Student: The target is a YcdB/YcdC repeated domain-containing protein from Gilliamella.

Target sequence: MEAKHNKQPVTLYRFEPQETMQLNNQHISFLLDNNTGKLAGFVRLLPKYQSSKTQVDKDKALSITLKFLETYAPDLLNNFNNNWIDTHDEQIIVDGKKVTLTGMKVKCRDLNTGLYFWTIIAPDETVMVFERDVEWDFIRAGRQTQKWLHDSWLSKNL

Starting minibinder: DPLLERALRLFAEFEGQKLDDLVFERVDPNDPNVLFYRNTPKDPDSSGPDAKVFGIEILRVTIIN

The predicted pose of the binder on its target:
Amino acid sequence: MEAKHNKQPVTLYRFEPQETMQLNNQHISFLLDNNTGKLAGFVRLLPKYQSSKTQVDKDKALSITLKFLETYAPDLLNNFNNNWIDTHDEQIIVDGKKVTLTGMKVKCRDLNTGLYFWTIIAPDETVMVFERDVEWDFIRAGRQTQKWLHDSWLSKNL
Amino acid sequence: DPLLERALRLFAEFEGQKLDDLVFERVDPNDPNVLFYRNTPKDPDSSGPDAKVFGIEILRVTIIN
């Protein structure tokens, strides 16, 4: 069975330090479209993003997001809405302990497709997360698009 | 493999590294989808005793029908 992001065949490339290779641990991962090589999403879940840091403000987070999209997903700039910007937490395991990472999430909707996309901006003004083309069903269990970048989903679906 | 090369290029771009510094070492003998790369910085001016040399494992989820 071929891995999909909605209907698109994709490949996950997961980068881990050799000494800490394990699901739920730190990683940098890219989800690439098999046919075009386009970036369908990525994460940089690293210990340096622990929640104790001051977050970028909303205007800065949006500005960084728009510059990111110009380079990596310019088609999303044609017709979109920014639905909200707020902090978002992710959790990883570092040295056997649960660690919370926090960034500023910029959630948007592609108005041509009705699909969601977002970034999460780290305190150092880099993009920590990008996901695109996410189908969300507010009546069913929410996210309908596969979660290849999410370790809890990987552990159940690999 | 053009897709793997693109993944390595993205990794280098996002981590502020040079693609040429990412040197292939080996394939995991037990899993052909696990590759090891070493980040070997070539800039002697950044070469304090703390310059990192370590292996980076690349896991590829096999996505074939």

Tutor: All structures and outcomes here are computed predictions, not laboratory measurements.

Student: What do the binder edits L3F and E15R do?

Tutor: Predicted binding is about the same, so the start remains the reference. In the binder's helix, Phe3 trades the target's Tyr13 and Leu32 for more of the Asn34 loop. Arg15 gives up glutamate's salt bridge to target Arg44. The pose shifts, and new hydrogen bonds may compensate.

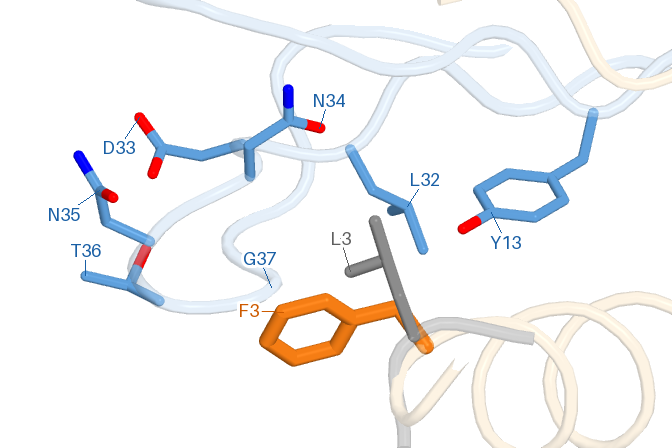
L3F is shown with the old side chain gray, the new one orange, and target residues including Tyr13, Leu32 and Asn34 blue. Dashes in these pictures mark polar contacts in a single prediction; the description keeps to bonds found in a majority of the models.

Student: And A7Y with L59K?

Tutor: Predicted binding is weaker. Binder Lys59 gains a backbone hydrogen bond to target Arg14. Binder Tyr7 reaches target Phe30, but binder Phe11 loses that contact, suggesting crowding along the helix.

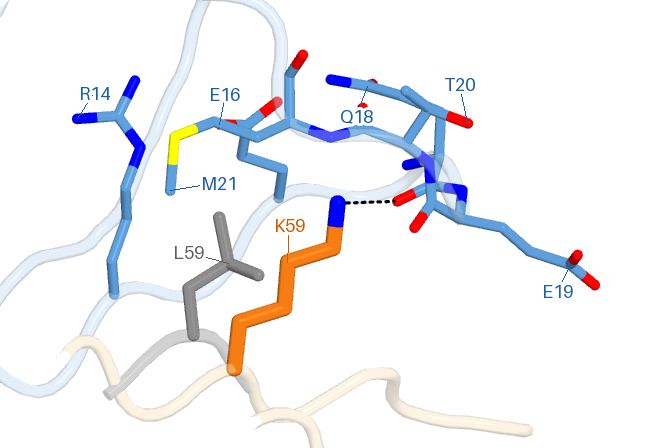
L59K appears with target residues including Arg14 and Glu16.

Student: What about E5R and N30D?

Tutor: They come out ahead in the prediction and enter the reference. Neither position steadily touches the target, so the effect may be indirect. In a shifted pose, binder Arg26 and Val61 hydrogen-bond to target Gln18 and Val10 respectively, and binder Leu59 meets target Trp148.

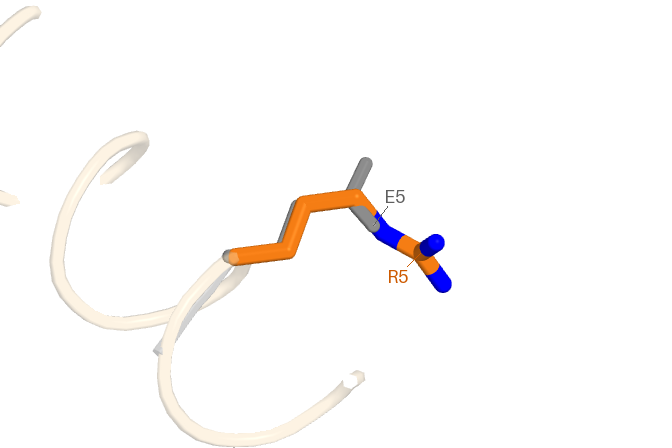
E5R is shown with no target residue close enough to draw.

Student: How do L3E and E13P fare?

Tutor: They fall behind in the prediction. The binder docks differently, losing Leu3's hydrophobic packing and Glu13's hydrogen bond to target Tyr72. Pro13 finds target Phe30 and Phe42, but proline may distort the helix.

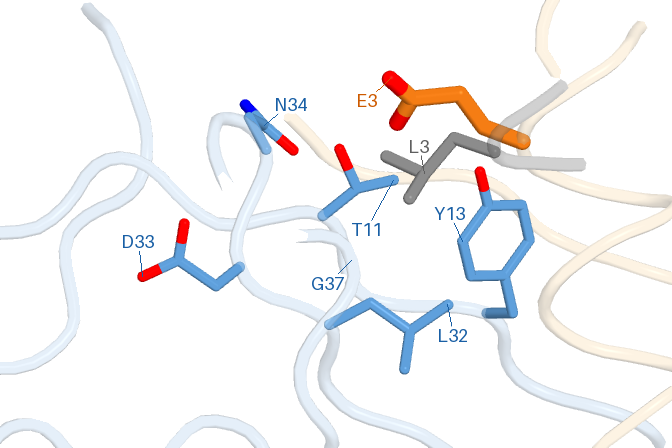
L3E appears with target residues including Tyr13 and Leu32.

Student: What happens with E13M and I63D?

Tutor: Predicted binding weakens. Binder Met13 rests against target Tyr72 without the hydrogen bond. In the binder's third strand, Asp63 loses isoleucine's packing against target Val10 and Trp148 and its backbone bond to target Gln8. A charge probably suits that nonpolar patch poorly.

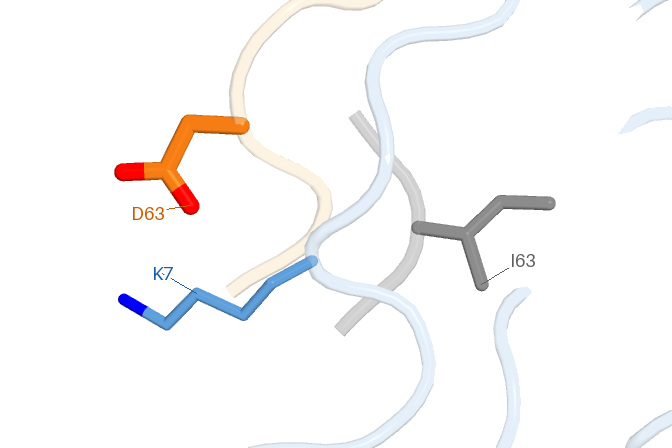
I63D is shown near target Lys7, with the old binder overlaid on the new pose.

Student: And K18S with E25L?

Tutor: Predicted binding is stronger, making this the reference. These loop and first-strand positions have no lasting target contact before or after. Binder Leu10 and Ile63 even lose some packing, so the contacts don't explain the gain.

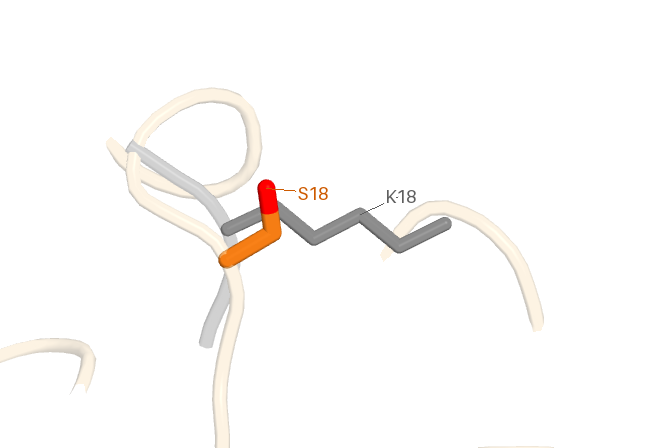
K18S is shown without any nearby target residue.

Student: What follows from R60Y and I63Y?

Tutor: This step comes out behind in the prediction. Binder Tyr60 keeps the backbone bond to target Glu16 but exchanges target Met21 for Gln18, while binder Tyr63 touches target Thr11 as well as Tyr13. The pose shifts, perhaps to accommodate two rings on one strand.

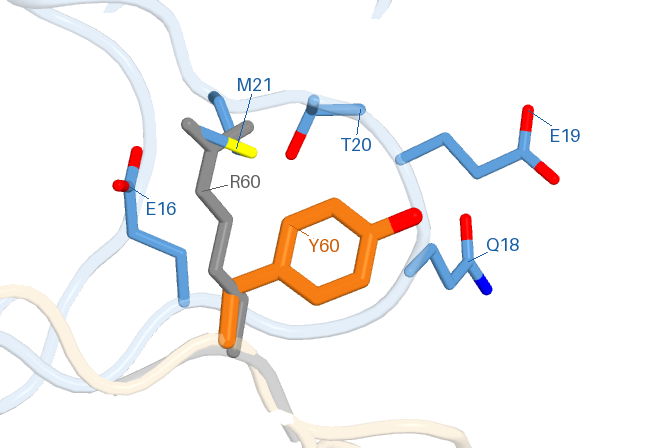
R60Y appears with target residues including Glu16, Gln18 and Met21.

Student: How about E13W and F14K?

Tutor: The pair gives weaker predicted binding. Binder Phe14 nestles among the target's Phe30, Phe42, Arg44, Phe68 and Tyr72, whereas lysine retains only Phe42. A largely aromatic pocket beside an arginine plausibly prefers a neutral ring. Binder Trp13 also forfeits the Tyr72 hydrogen bond, so either edit could be responsible.

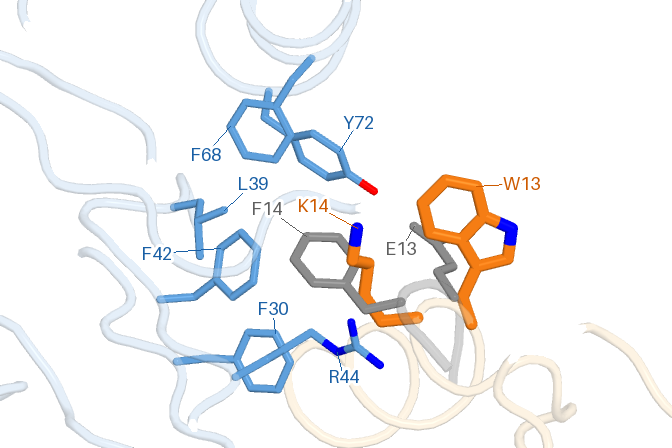
F14K and E13W appear with target residues including Phe42, Arg44 and Tyr72.

Student: And E13S with N65Y?

Tutor: Predicted binding is far weaker. The binder's short Ser13 hardly reaches target Tyr72. Its terminal Asn65 has a backbone bond to target Ala3 and lies against target Thr11, but tyrosine holds neither. Loosening two separate anchors may explain the large drop.

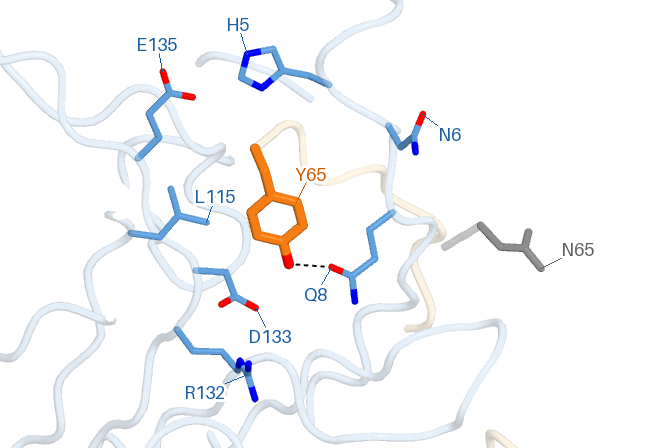
N65Y is shown near target His5, Asn6 and Arg132, with the old binder overlaid on the new pose.

Student: What do D1E and R60T change?

Tutor: They leave the design behind in the prediction. Binder position 1 loses only a glancing contact. Binder Thr60 hydrogen-bonds to target Thr11, replacing arginine's contacts with target Glu16 and Met21, which suggests disturbed strand pairing.

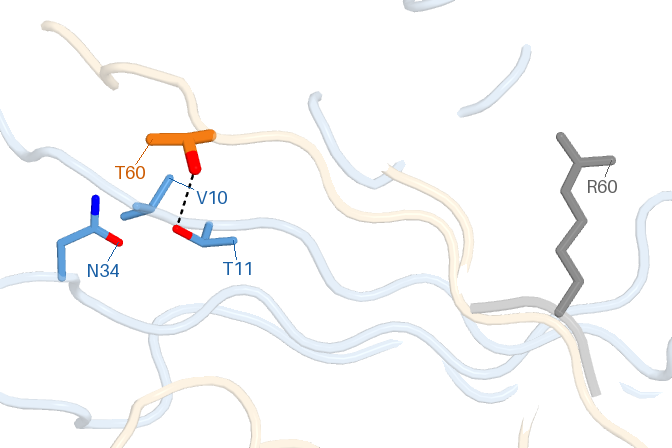
R60T is shown near target Val10, Thr11 and Asn34, with the old binder overlaid on the new pose.

Student: What about E15D and F54K?

Tutor: The prediction is about level, and the reference stands. The binder's shorter Asp15 keeps the salt bridge to target Arg44 but leaves target Ile28. Its loop residue 54 lets go of target Phe15. In the shifted pose, new contacts with target Glu19 may offset these losses.

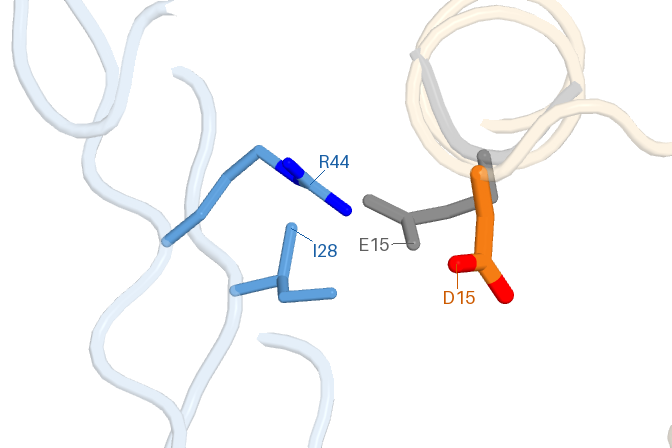
E15D appears with target Ile28 and Arg44.

Student: And R6Y with T62L?

Tutor: They come out far behind in the prediction. Binder Tyr6 still touches target Leu32 but lacks arginine's hydrogen bond to the target's Gly37 backbone. Binder Leu62 loses threonine's backbone pairing with target Arg14, perhaps because leucine favors strands less. The pose shifts, and binder Glu13 loses its hydrogen bond too.

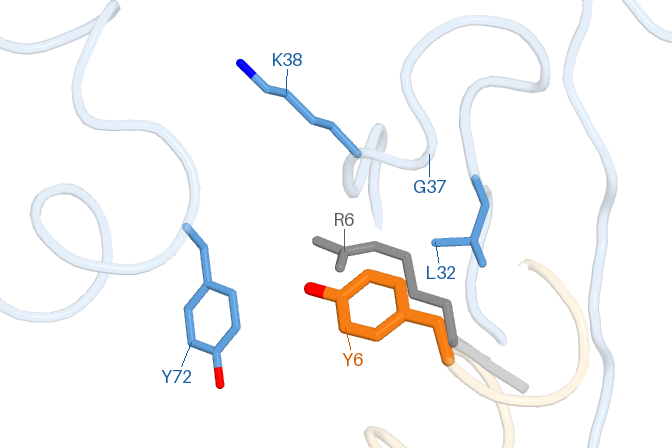
R6Y appears with target residues including Leu32 and Gly37.

Student: How do R5E and K42H fare?

Tutor: Predicted binding is stronger, and this becomes the reference, with the original Glu5 restored. Neither position holds a target contact before or after. Elsewhere, binder Arg26 forms a salt bridge with target Glu19, which binder Phe36 and Ile58 now also touch, a possible indirect benefit.

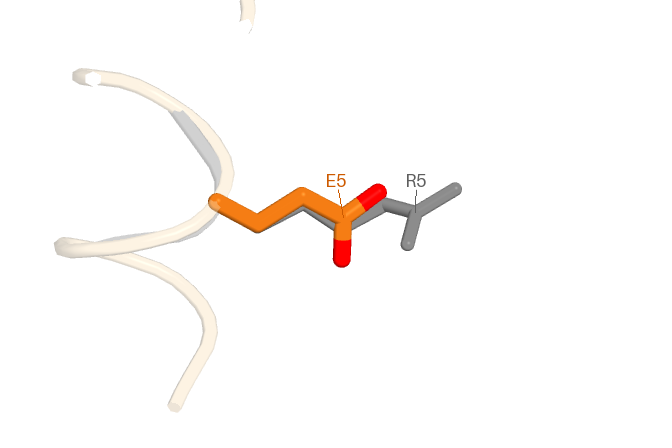
R5E is shown with no target residue in drawing range.

Student: What happens with L4A and I64Q?

Tutor: Predicted binding is weaker. Binder Ala4 still meets target Tyr13, though alanine offers less surface. Binder Gln64 keeps the backbone pairing and contacts with target Leu12 and Trp148, swapping target Leu154 for Leu158. That greasy patch probably prefers isoleucine to a polar amide.

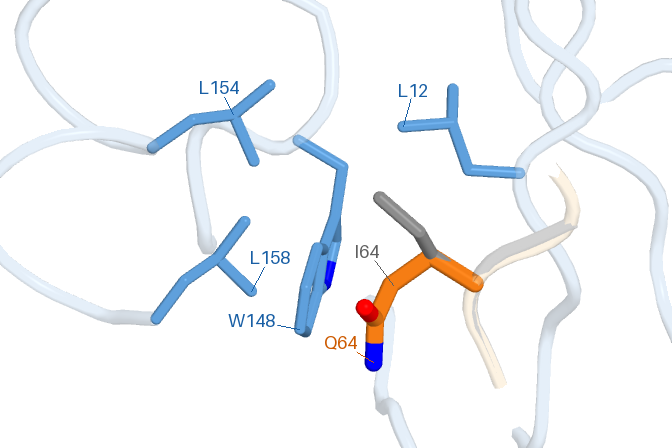
I64Q appears with target Leu12, Trp148, Leu154 and Leu158.

Student: And F54K with G55K?

Tutor: Predicted binding is essentially unchanged, so the reference stays. Binder Phe54 by now spreads across target residues including Phe15, Pro17 and Ile28, while neither lysine settles against the target. A new backbone bond from binder Ile58 to target Gln18 may help compensate.

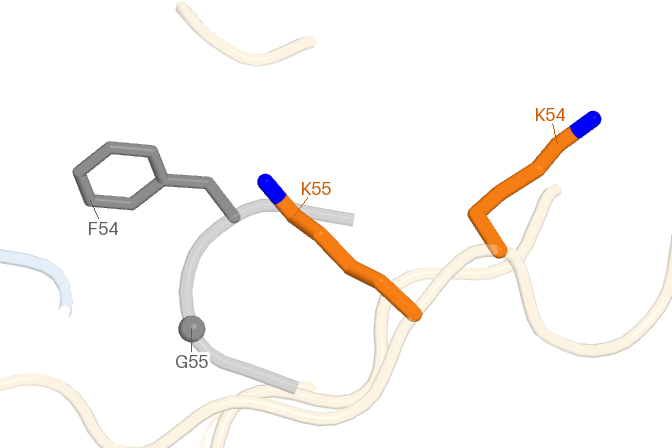
F54K and G55K are shown with the old binder overlaid on the new pose and no target residue nearby.

Student: What about L10K and G55D?

Tutor: This step falls behind in the prediction. Binder Lys10 keeps leucine's contact with target Phe30 and adds target Leu39, but placing a charge there is probably costly. Binder Asp55 loses only glycine's faint touch on target Pro17, and the binder's Arg26 salt bridge disappears.

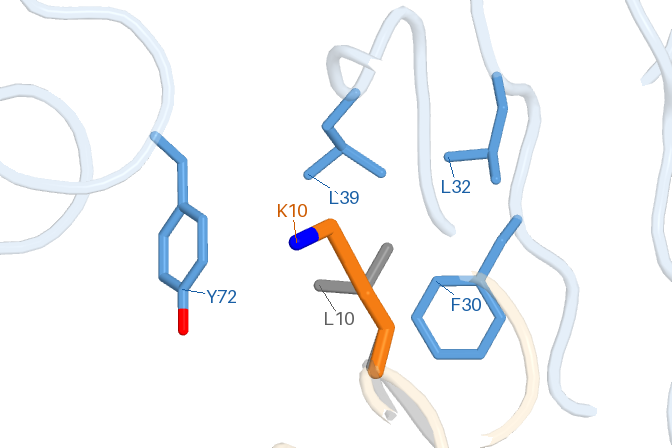
L10K appears with target residues including Phe30 and Leu39.

Student: And F11D with F36W?

Tutor: Weaker binding is predicted. Binder Phe11 lies against the target's Phe15, Ile28 and Phe30; aspartate loses Ile28 and puts a charge beside the two rings, likely a poor match. On the binder's second strand, residue 36 moves from target Glu19 to Gln18 and Met21, and the binder's Arg26 salt bridge again breaks.

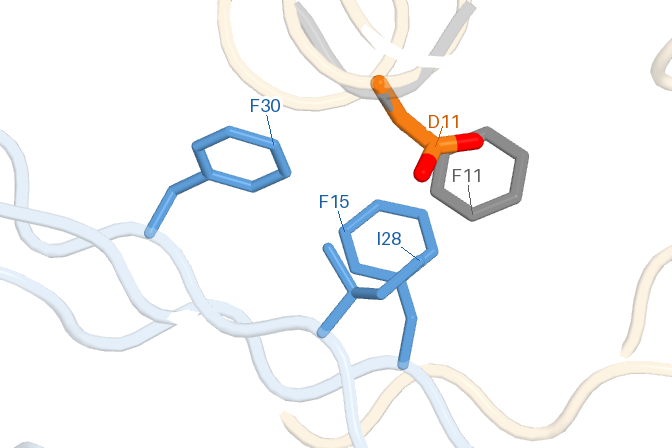
F11D appears with target Phe15, Ile28 and Phe30.

Student: Which design is best overall?

Tutor: The one carrying K18S, E25L, N30D and K42H, which comes out far ahead of the start in the prediction: DPLLERALRLFAEFEGQSLDDLVFLRVDPDDPNVLFYRNTPHDPDSSGPDAKVFGIEILRVTIIN

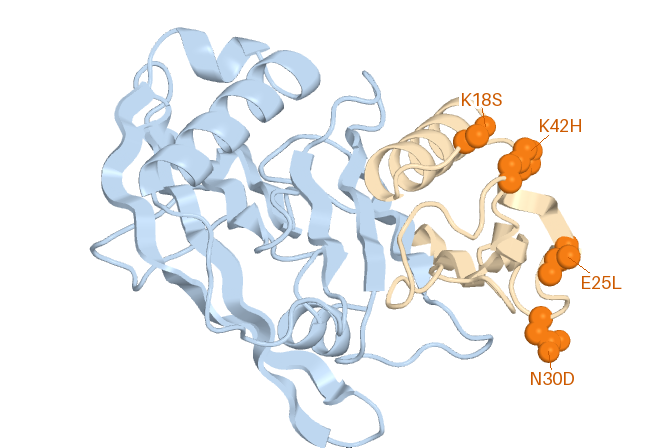
The final complex shows the target in pale blue and the binder in pale orange, with side chains that differ from the start as orange spheres.

Student: What does this target want from a binder?

Tutor: The predictions favor a helix whose hydrophobic face, including Leu4, a small Ala7, Leu10, Phe11 and Phe14, covers the target's Tyr13, Phe15, Phe30 and Phe42. Alongside it, binder Arg6 and Glu13 hydrogen-bond to target Gly37 and Tyr72.

They also favor backbone pairing from binder Arg60, Thr62 and Ile64 to target Glu16, Arg14 and Leu12, with a nonpolar side chain at 64 and binder Asn65 securing the end. A positive binder Arg26 facing target Glu19 may help.

Designs fall behind when they include charges on the hydrophobic face, a helix proline, or replacements at these hydrogen-bonding anchors, while binder positions 15 and 54 appear tolerant. The retained edits all lie outside the steady interface, so such positions deserve exploring. Because every step pairs two edits, each residue's individual role remains an inference.